The target is thiamine-phosphate synthase from Pseudomonadota.

Target sequence: MNRRHKIKGLYAITQNIVDDNHLEQVRRVLAGGASVLQYRSKSPDNALKYRQGKLLHALCREYDVLFIVNDDLDLAIKLKADGVHLGREDMTVRQARVALGSRAVIGASCYDSLDIARQAKQDGADYLAFGAVYPSSTKPHAVLAPLSLFTRARSEFELPLVAIGGINAANAQAVVDAGADALAMIQGVFASPDPYQAALDIARLFVD

Starting binder sequence: MSEEEERRAVRESREILEEIKEAKRRGNNFGPHRKVINILAKHLEIAIEDEEYEYVAIFLEGLKEYLREA

Modelled complex:
Amino acid sequence: MNRRHKIKGLYAITQNIVDDNHLEQVRRVLAGGASVLQYRSKSPDNALKYRQGKLLHALCREYDVLFIVNDDLDLAIKLKADGVHLGREDMTVRQARVALGSRAVIGASCYDSLDIARQAKQDGADYLAFGAVYPSSTKPHAVLAPLSLFTRARSEFELPLVAIGGINAANAQAVVDAGADALAMIQGVFASPDPYQAALDIARLFVD
Amino acid sequence: MSEEEERRAVRESREILEEIKEAKRRGNNFGPHRKVINILAKHLEIAIEDEEYEYVAIFLEGLKEYLREA
């Protein structure tokens, strides 16, 4: 059975540079209650990405956190990740499903589009991500997904719904109230002076 | 998986990998599936070498799906 049920609560995404300080921040965020860690790196160095991915995967196993690789199917297979997250310009969800088998957790970026979400579900995605819900410095020109989109998606899809973009402790409750099952963030937890507490505050929004 | 199933999967895998090599020699680039076929073939070889037969089965079935559709 596929572990898509773990797509709930805090979905942490790594920063571009994974140095010793960021590895410690990740440990604190996982200890604070993250359910998912997505490894996202802008490095062109494939050997470095593999080494960092191995360290992060081991850390996720220590905390029983789902380990997802962003974009890179080849890396996801090398790392034996729990799954992959795919965007518009990546391999298709169908291609990833065929390559990873039925047990992998495959996520799809759907932006502000229910049409993209319908296709992703049909192609075998395990969760649907919508965003950006708020403006952010990470992707300042991203199309905004209104919170009402989550109400509509909730009525149409049985899959976990992930919200992403500009989310932090100050604005997270509104996104949960709109129907998101998980909140994905980079800076909202990692830019905090206390990443453990930031993660705990987000995770507690889903206690019910 | 039984040892017989493992041997069959490896044999079939070696056959499909050779089919891919022959097709490439004839100039077949597999169109829109080129990248996923290359990734699958690469990791199938690794899985065989590492004797990871669950992964052999997954990658073999994936290649069969695309080669039947190509």
């Amino acid at each position: 059975m596929n572990r898509r049920h773990k797509i709930k609560g805090l979905y942490a995404i790594t920063q571009n540079i994974v140095d010793d300080n960021h590895l410690e921040q990740v440990r604190r965020v996982l200890a604070g209650g993250a359910s998912v860690l997505q490894y996202r790196s802008k490095s062109p160095d494939n050997a470095l990405k593999y080494r960092q991915g191995k360290l992060l995967h081991a850390l996720c196993r220590e905390y029983d956190v789902l380990f997802i690789v962003n974009d890179d199917l080849d890396l996801a297979i090398k790392l034996k990740a729990d799954g992959v997250h795919l965007g518009r310009e990546d391999m298709t969800v169908r291609q990833a499903r065929v390559a990873l088998g039925s047990r992998a957790v495959i996520g799809a970026s759907c932006y502000d589009s229910l049409d993209i979400a319908r296709q992703a579900k049909q192609d075998g995605a395990d969760y649907l991500a919508f965003g950006a819900v708020y403006p952010s410095s990470t992707k300042p020109h991203a199309v905004l997904a209104p919170l009402s989109l989550f109400t509509r998606a909730r009525s149409e899809f049985e899959l976990p719904l992930v919200a992403i973009g500009g989310i932090n402790a100050a604005n997270a409750q509104a996104v949960v109230d709109a129907g998101a099952d998980a909140l994905a963030m980079i800076q909202g937890v990692f830019a905090s002076p206390d990443p453990y507490q930031a993660a705990l505050d987000i995770a507690r929004l889903f206690v019910d | 998986m039984s040892e017989e199933e493992e041997r069959r999967a490896v044999r079939e895998s070696r056959e499909i990998l050779e089919e891919i090599k022959e097709a490439k020699r004839r100039g077949n680039n597999f169109g829109p599936h080129r990248k996923v076929i290359n990734i699958l073939a690469k990791h199938l070889e690794i899985a065989i070498e590492d004797e990871e037969y669950e992964y052999v089965a997954i990658f073999l079935e994936g290649l069969k799906e695309y080669l039947r559709e190509a």

Every structure here is predicted, and every binding outcome is inferred from those predictions rather than measured.

## V36T

What happens when V36T puts a hydroxyl in place of a methyl on the binder's second helix? Predicted affinity decreases sharply. V36 rests against the target's M91 and Q95, whereas the threonine design cannot be placed reliably on the target. This spot probably needs a nonpolar side chain. The starting design remains the current lead.

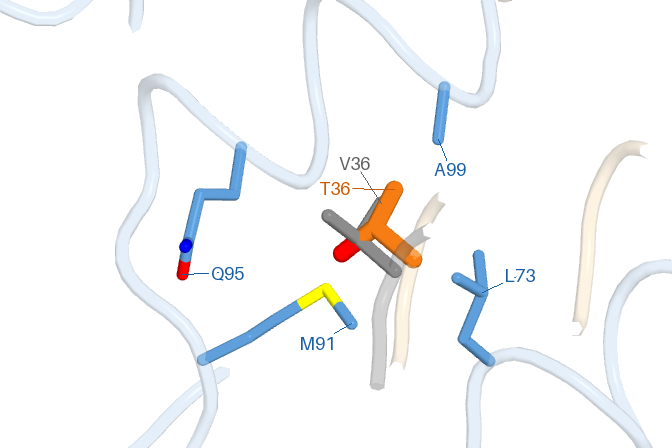
V36T, with the old side chain in gray, the new one in orange, and target residues L73, M91, Q95 and A99 in blue. Only one of the repeated predictions is pictured each time, with dashes for its possible hydrogen bonds; the description keeps to bonds found in a majority of the models.

## F59R + E65D

How does the binder's third helix take F59R + E65D? The pair is predicted to impair binding severely and is dropped. F59 lies against target I77, but arginine only grazes I77 and A99, and the shorter D65 loses target V98. Contacts made by binder P32, K35 and I39 also disappear. Poorer nonpolar packing is a likely cause, though either mutation could be responsible.

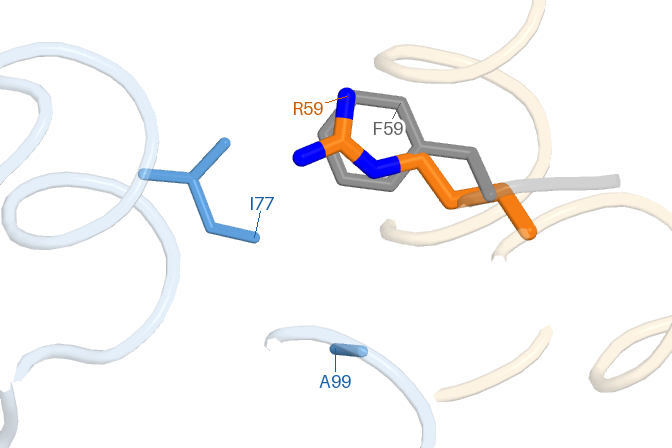
F59R beside target I77 and A99.

## Y55R + E65I

What about Y55R + E65I, on the same helix? Predicted affinity increases, and this design becomes the current lead. Like the tyrosine, R55 leans on target K80, despite their shared positive charge, and it adds a hydrogen bond to the backbone of target I77. I65 keeps the contact with target V98, plausibly suiting that nonpolar partner better than glutamate does. Binder I58 gains target G101, while binder P32 loses its backbone hydrogen bond to target Q95. Neither mutation can be credited alone.

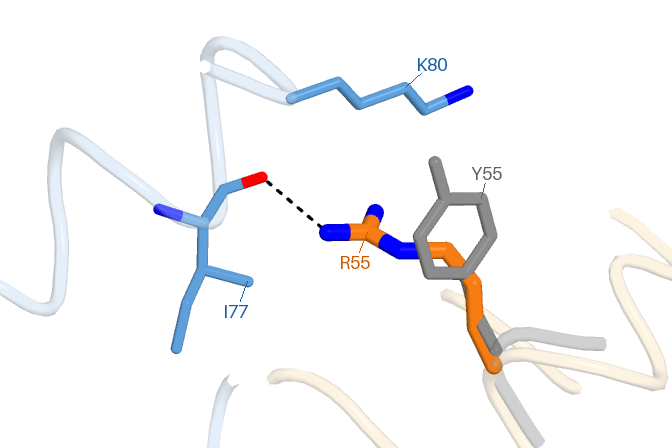
Y55R with target I77 and K80.

## R55W + Y66H

Where does R55W + Y66H take the current lead? It is predicted to impair binding greatly, so neither mutation stays. W55 gives up arginine's hold on target I77 and K80 and merely brushes L100, while H66 meets target Q95 instead of V98. New contacts appear, including a salt bridge from binder E69 to target R94, but binder V36 and I39 both leave target M91. The losses apparently outweigh the gains.

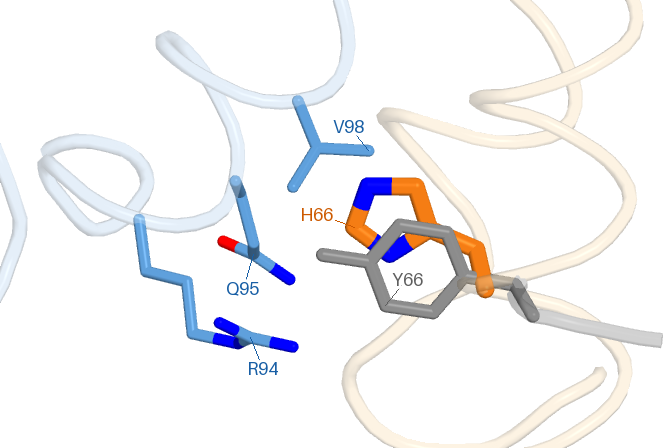
Y66H near target R94, Q95 and V98.

## L40I + F59W

Does shape matter when L40I + F59W keeps both binder positions hydrophobic? Predicted affinity decreases steeply, and the pair is discarded. L40, on the second helix, meets target A99, and F59, on the third, meets target I77. With both replaced, no dependable binding arrangement emerges. Isoleucine's branch near the backbone or tryptophan's larger ring may spoil a close fit.

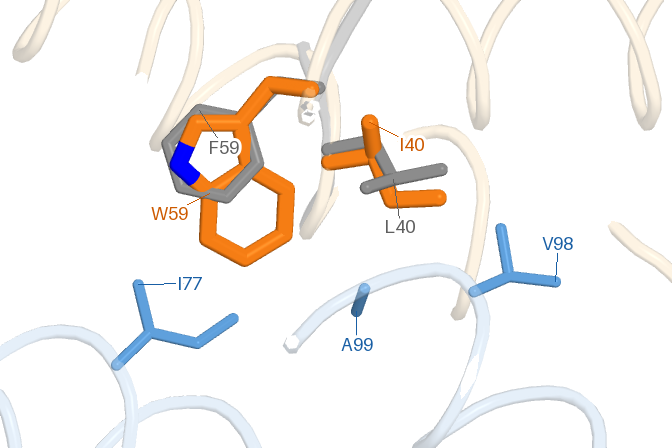
L40I + F59W laid onto the earlier design's pose, with target I77, V98 and A99.

## G62F + I65V

What if G62F + I65V enlarges one third-helix residue and trims another? The result is a large decrease in predicted affinity, and the current lead stands. Before the change, G62 just reaches target V98 and I65 sits against it; afterward, the binder's placement is uncertain. Glycine may let the helix approach more closely than a phenyl ring allows, although I65V could contribute too.

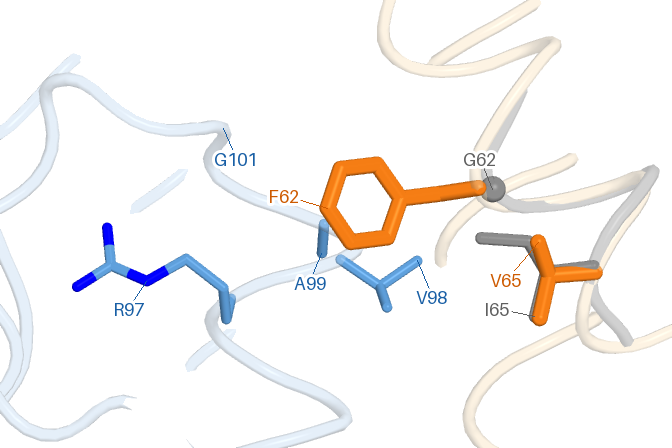
G62F + I65V overlaid on the earlier design's pose, with target R97, V98, A99 and G101.

## I58L + E61N

How does I58L + E61N fare on the third helix? It is predicted to improve binding, and both mutations enter the current lead. Where I58 meets only target G101, L58 spreads across A99, L100 and G101, where a target helix runs into a loop. Binder position 61 makes no lasting contact before or after. Leucine's fit is a plausible explanation, but the pair does not isolate it.

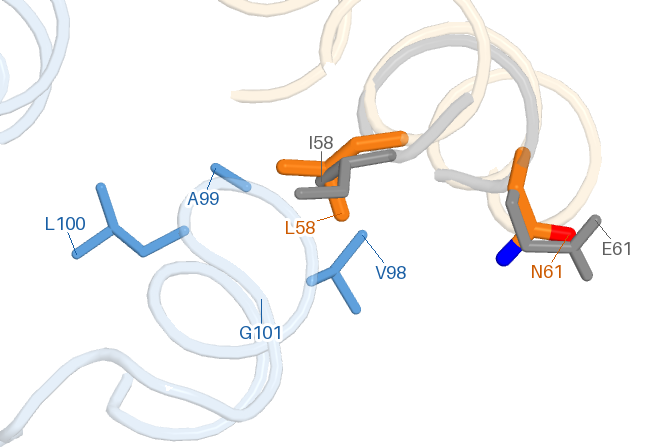
I58L + E61N with target V98, A99, L100 and G101.

## Y66F

What does Y66F do by removing a hydroxyl late in the third helix? Predicted affinity increases, and F66 joins the current lead. The ring keeps target V98 and now meets Q95 as well. In a binder loop, P32 regains its backbone hydrogen bond to target Q95, and H33 both rests against and hydrogen-bonds to that residue. This gain belongs to one mutation, perhaps because the less polar ring lets the binder settle around Q95.

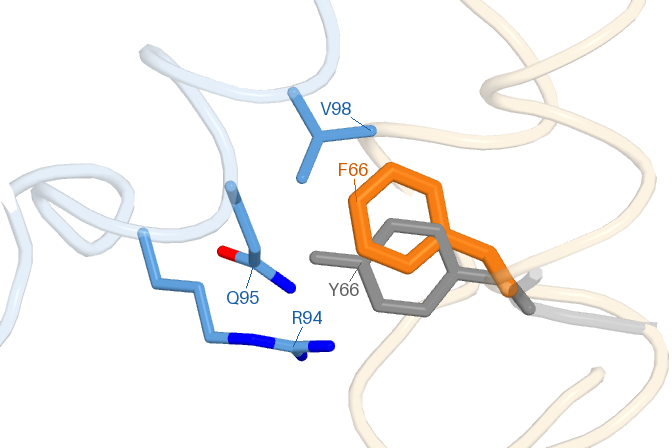
Y66F beside target R94, Q95 and V98.

## P32S + L58R

And P32S + L58R, which alters that loop and the third helix? Predicted affinity hardly moves, so the current lead is kept. S32 preserves the hydrogen bond to target Q95, understandably for a bond made through backbone. R58 retains target L100 but loses A99 and G101, while binder I39 picks up target M91. These changes may offset one another.

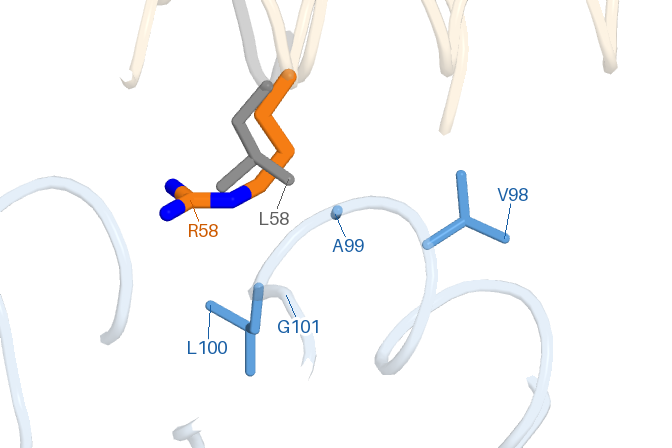
L58R with target V98, A99, L100 and G101.

## I39R + F59W

What follows from I39R + F59W, across the second and third helices? The design is predicted to impair binding badly and is set aside. Binder I39 nestles against target L73 and D74, and F59 against I77, but the mutated binder finds no convincing position. Although D74 offers an opposite charge, arginine may be too long and polar here. F59W also featured in an earlier large loss, so I39R cannot be singled out.

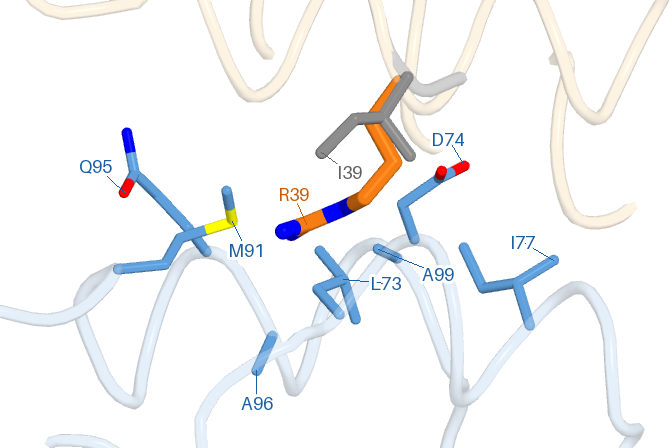
I39R laid onto the earlier design's pose, among target L73, D74, I77, M91, Q95, A96 and A99.

## E54P + I65L

How does the third helix respond to E54P + I65L? Predicted binding is essentially unchanged, and neither mutation is adopted. Proline removes the salt bridge that E54 makes with target R103, and binder H33 packs less against target Q95. L65 sits against target V98, where I65 now only skims R94 and V98. The salt bridge may be dispensable, or leucine may compensate.

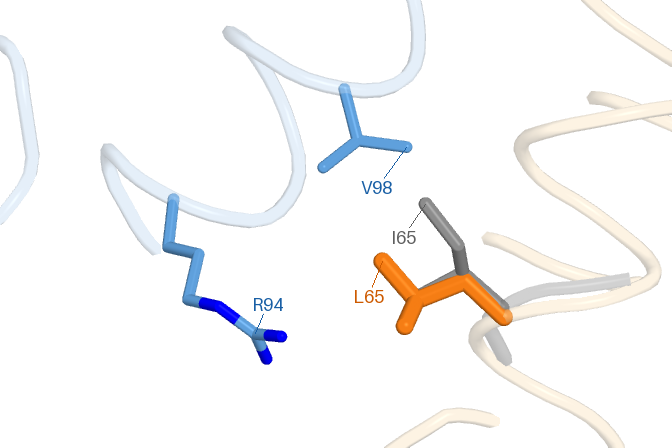
I65L near target R94 and V98.

## H43R + E69I

What comes of shifting the binder's charge with H43R + E69I? Predicted affinity decreases greatly, leaving the current lead in place. On the second helix, R43 trades histidine's hydrogen bond with target D74 for a salt bridge and still meets I77 and K78, but brings positive charge close to K78. On the third, I69 loses the salt bridge to target R94. Binder H33, V36 and L58 also shed contacts. Repulsion, the missing bridge or both could explain the loss.

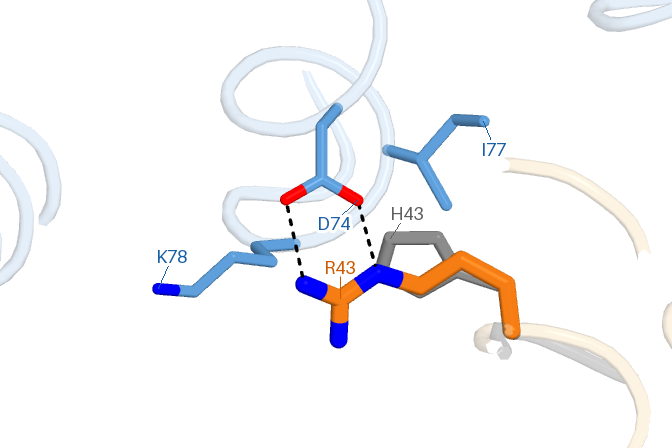
H43R with target D74, I77 and K78.

## H43W

Does H43W alone behave any differently? It leaves predicted affinity about level, and the current lead keeps histidine. Tryptophan reproduces both the hydrogen bond to target D74 and the packing against I77 and K78. The position seems to accept either size of aromatic ring carrying a hydrogen-bond donor.

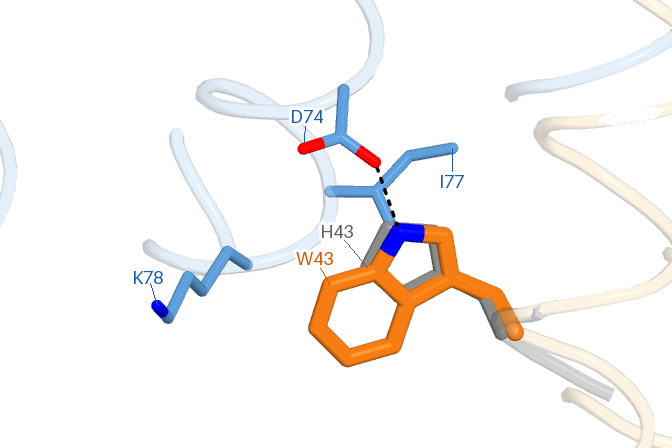
H43W with target D74, I77 and K78.

## K35L + K42A

What happens when K35L + K42A strips lysines from the second helix? Binding is predicted to stay much the same, and the pair is not carried forward. L35 rests on target M91, which K35 scarcely reaches, while A42 forfeits the salt bridge to target D74. Added packing may balance the lost attraction, or neither may matter much.

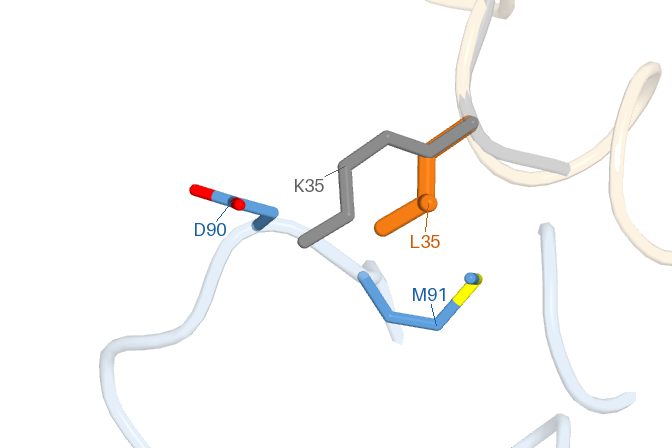
K35L beside target D90 and M91.

## R55T + E69P

What about R55T + E69P, toward opposite ends of the third helix? This design is predicted to impair binding and is not kept. T55, probably too short, loses the hydrogen bond to target I77 and the contact with K80. P69 loses the salt bridge to target R94 and may disturb the helix. Binder I65 gains packing, but H33 and L58 lose some. Either mutation could account for the decline.

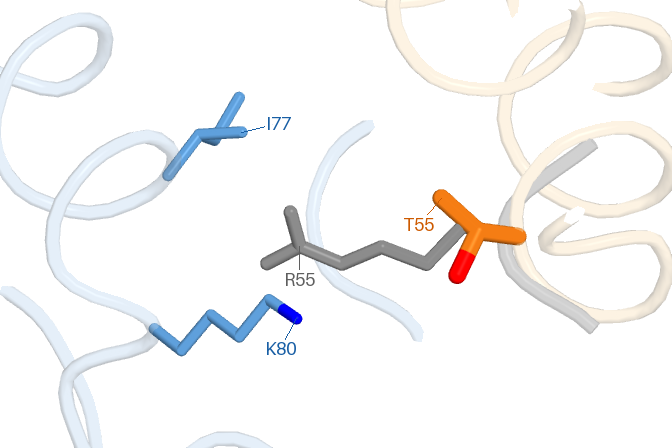
R55T with target I77 and K80.

## I65R + E69R

How does I65R + E69R, placing arginines a helical turn apart, turn out? Predicted affinity decreases sharply, and the current lead holds. The binder adopts a different pose, in which R65 only brushes target R88, D90 and T92 instead of R94 and V98, and R69 has no stable partner. Positive charges facing target R94, formerly paired with binder E69, plausibly disfavor the earlier arrangement.

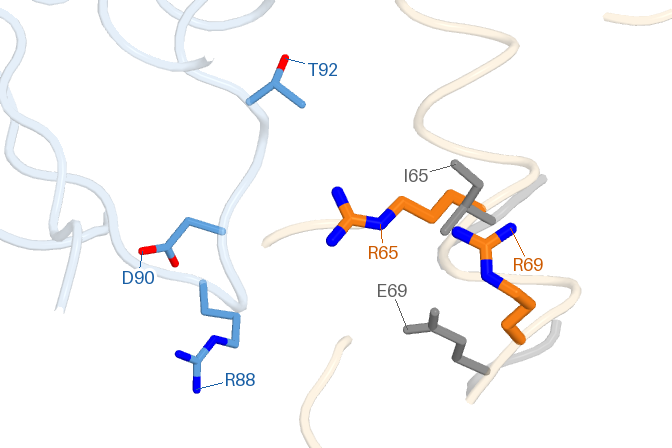
I65R + E69R, with the old binder laid onto the new pose, near target R88, D90 and T92.

## What the target favors

The best design carries Y55R + I58L + E61N + E65I + Y66F, and its predicted binding is far better than the starting design's.

Final sequence: MSEEEERRAVRESREILEEIKEAKRRGNNFGPHRKVINILAKHLEIAIEDEEYERVALFLNGLKIFLREA

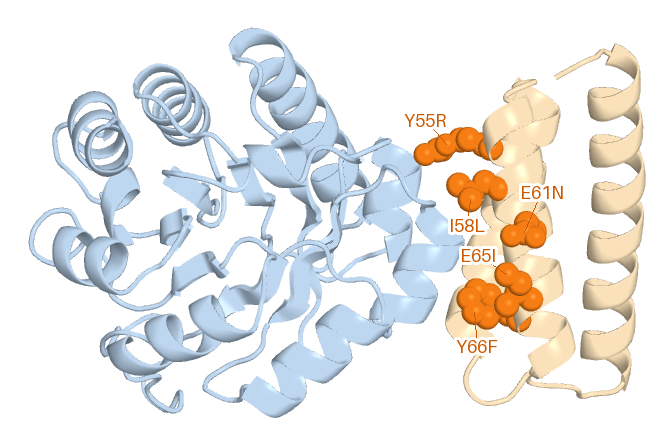
The final complex, with the target in pale blue, the binder in pale orange, and side chains that differ from the start as orange spheres.

The predictions favor a closely fitted nonpolar center. Binder V36, I39 and L40 cover target M91, L73 and A99 respectively, and binder F59 covers target I77. Leucine at binder position 58 spans target A99 to G101, although arginine is tolerated there alongside P32S. The clearest single preference is phenylalanine over tyrosine at position 66, against target Q95 and V98.

Around that center, the favored design makes matched polar contacts. Binder P32 and H33 hydrogen-bond to target Q95, histidine or tryptophan at 43 to target D74, and R55 to the backbone of target I77. Binder E52 pairs with target K80, and E69 with target R94. Every design replacing E69 loses predicted affinity, though each carries another mutation. The salt bridges from binder K42 and E54 appear more negotiable, and position 65 accepts isoleucine or leucine.

The predictions argue against polar threonine at binder position 36. Less certainly, since the evidence comes from paired mutations, they also discourage replacing F59 or R55, adding bulk at G62, and bringing more positive charge toward target K78 or R94.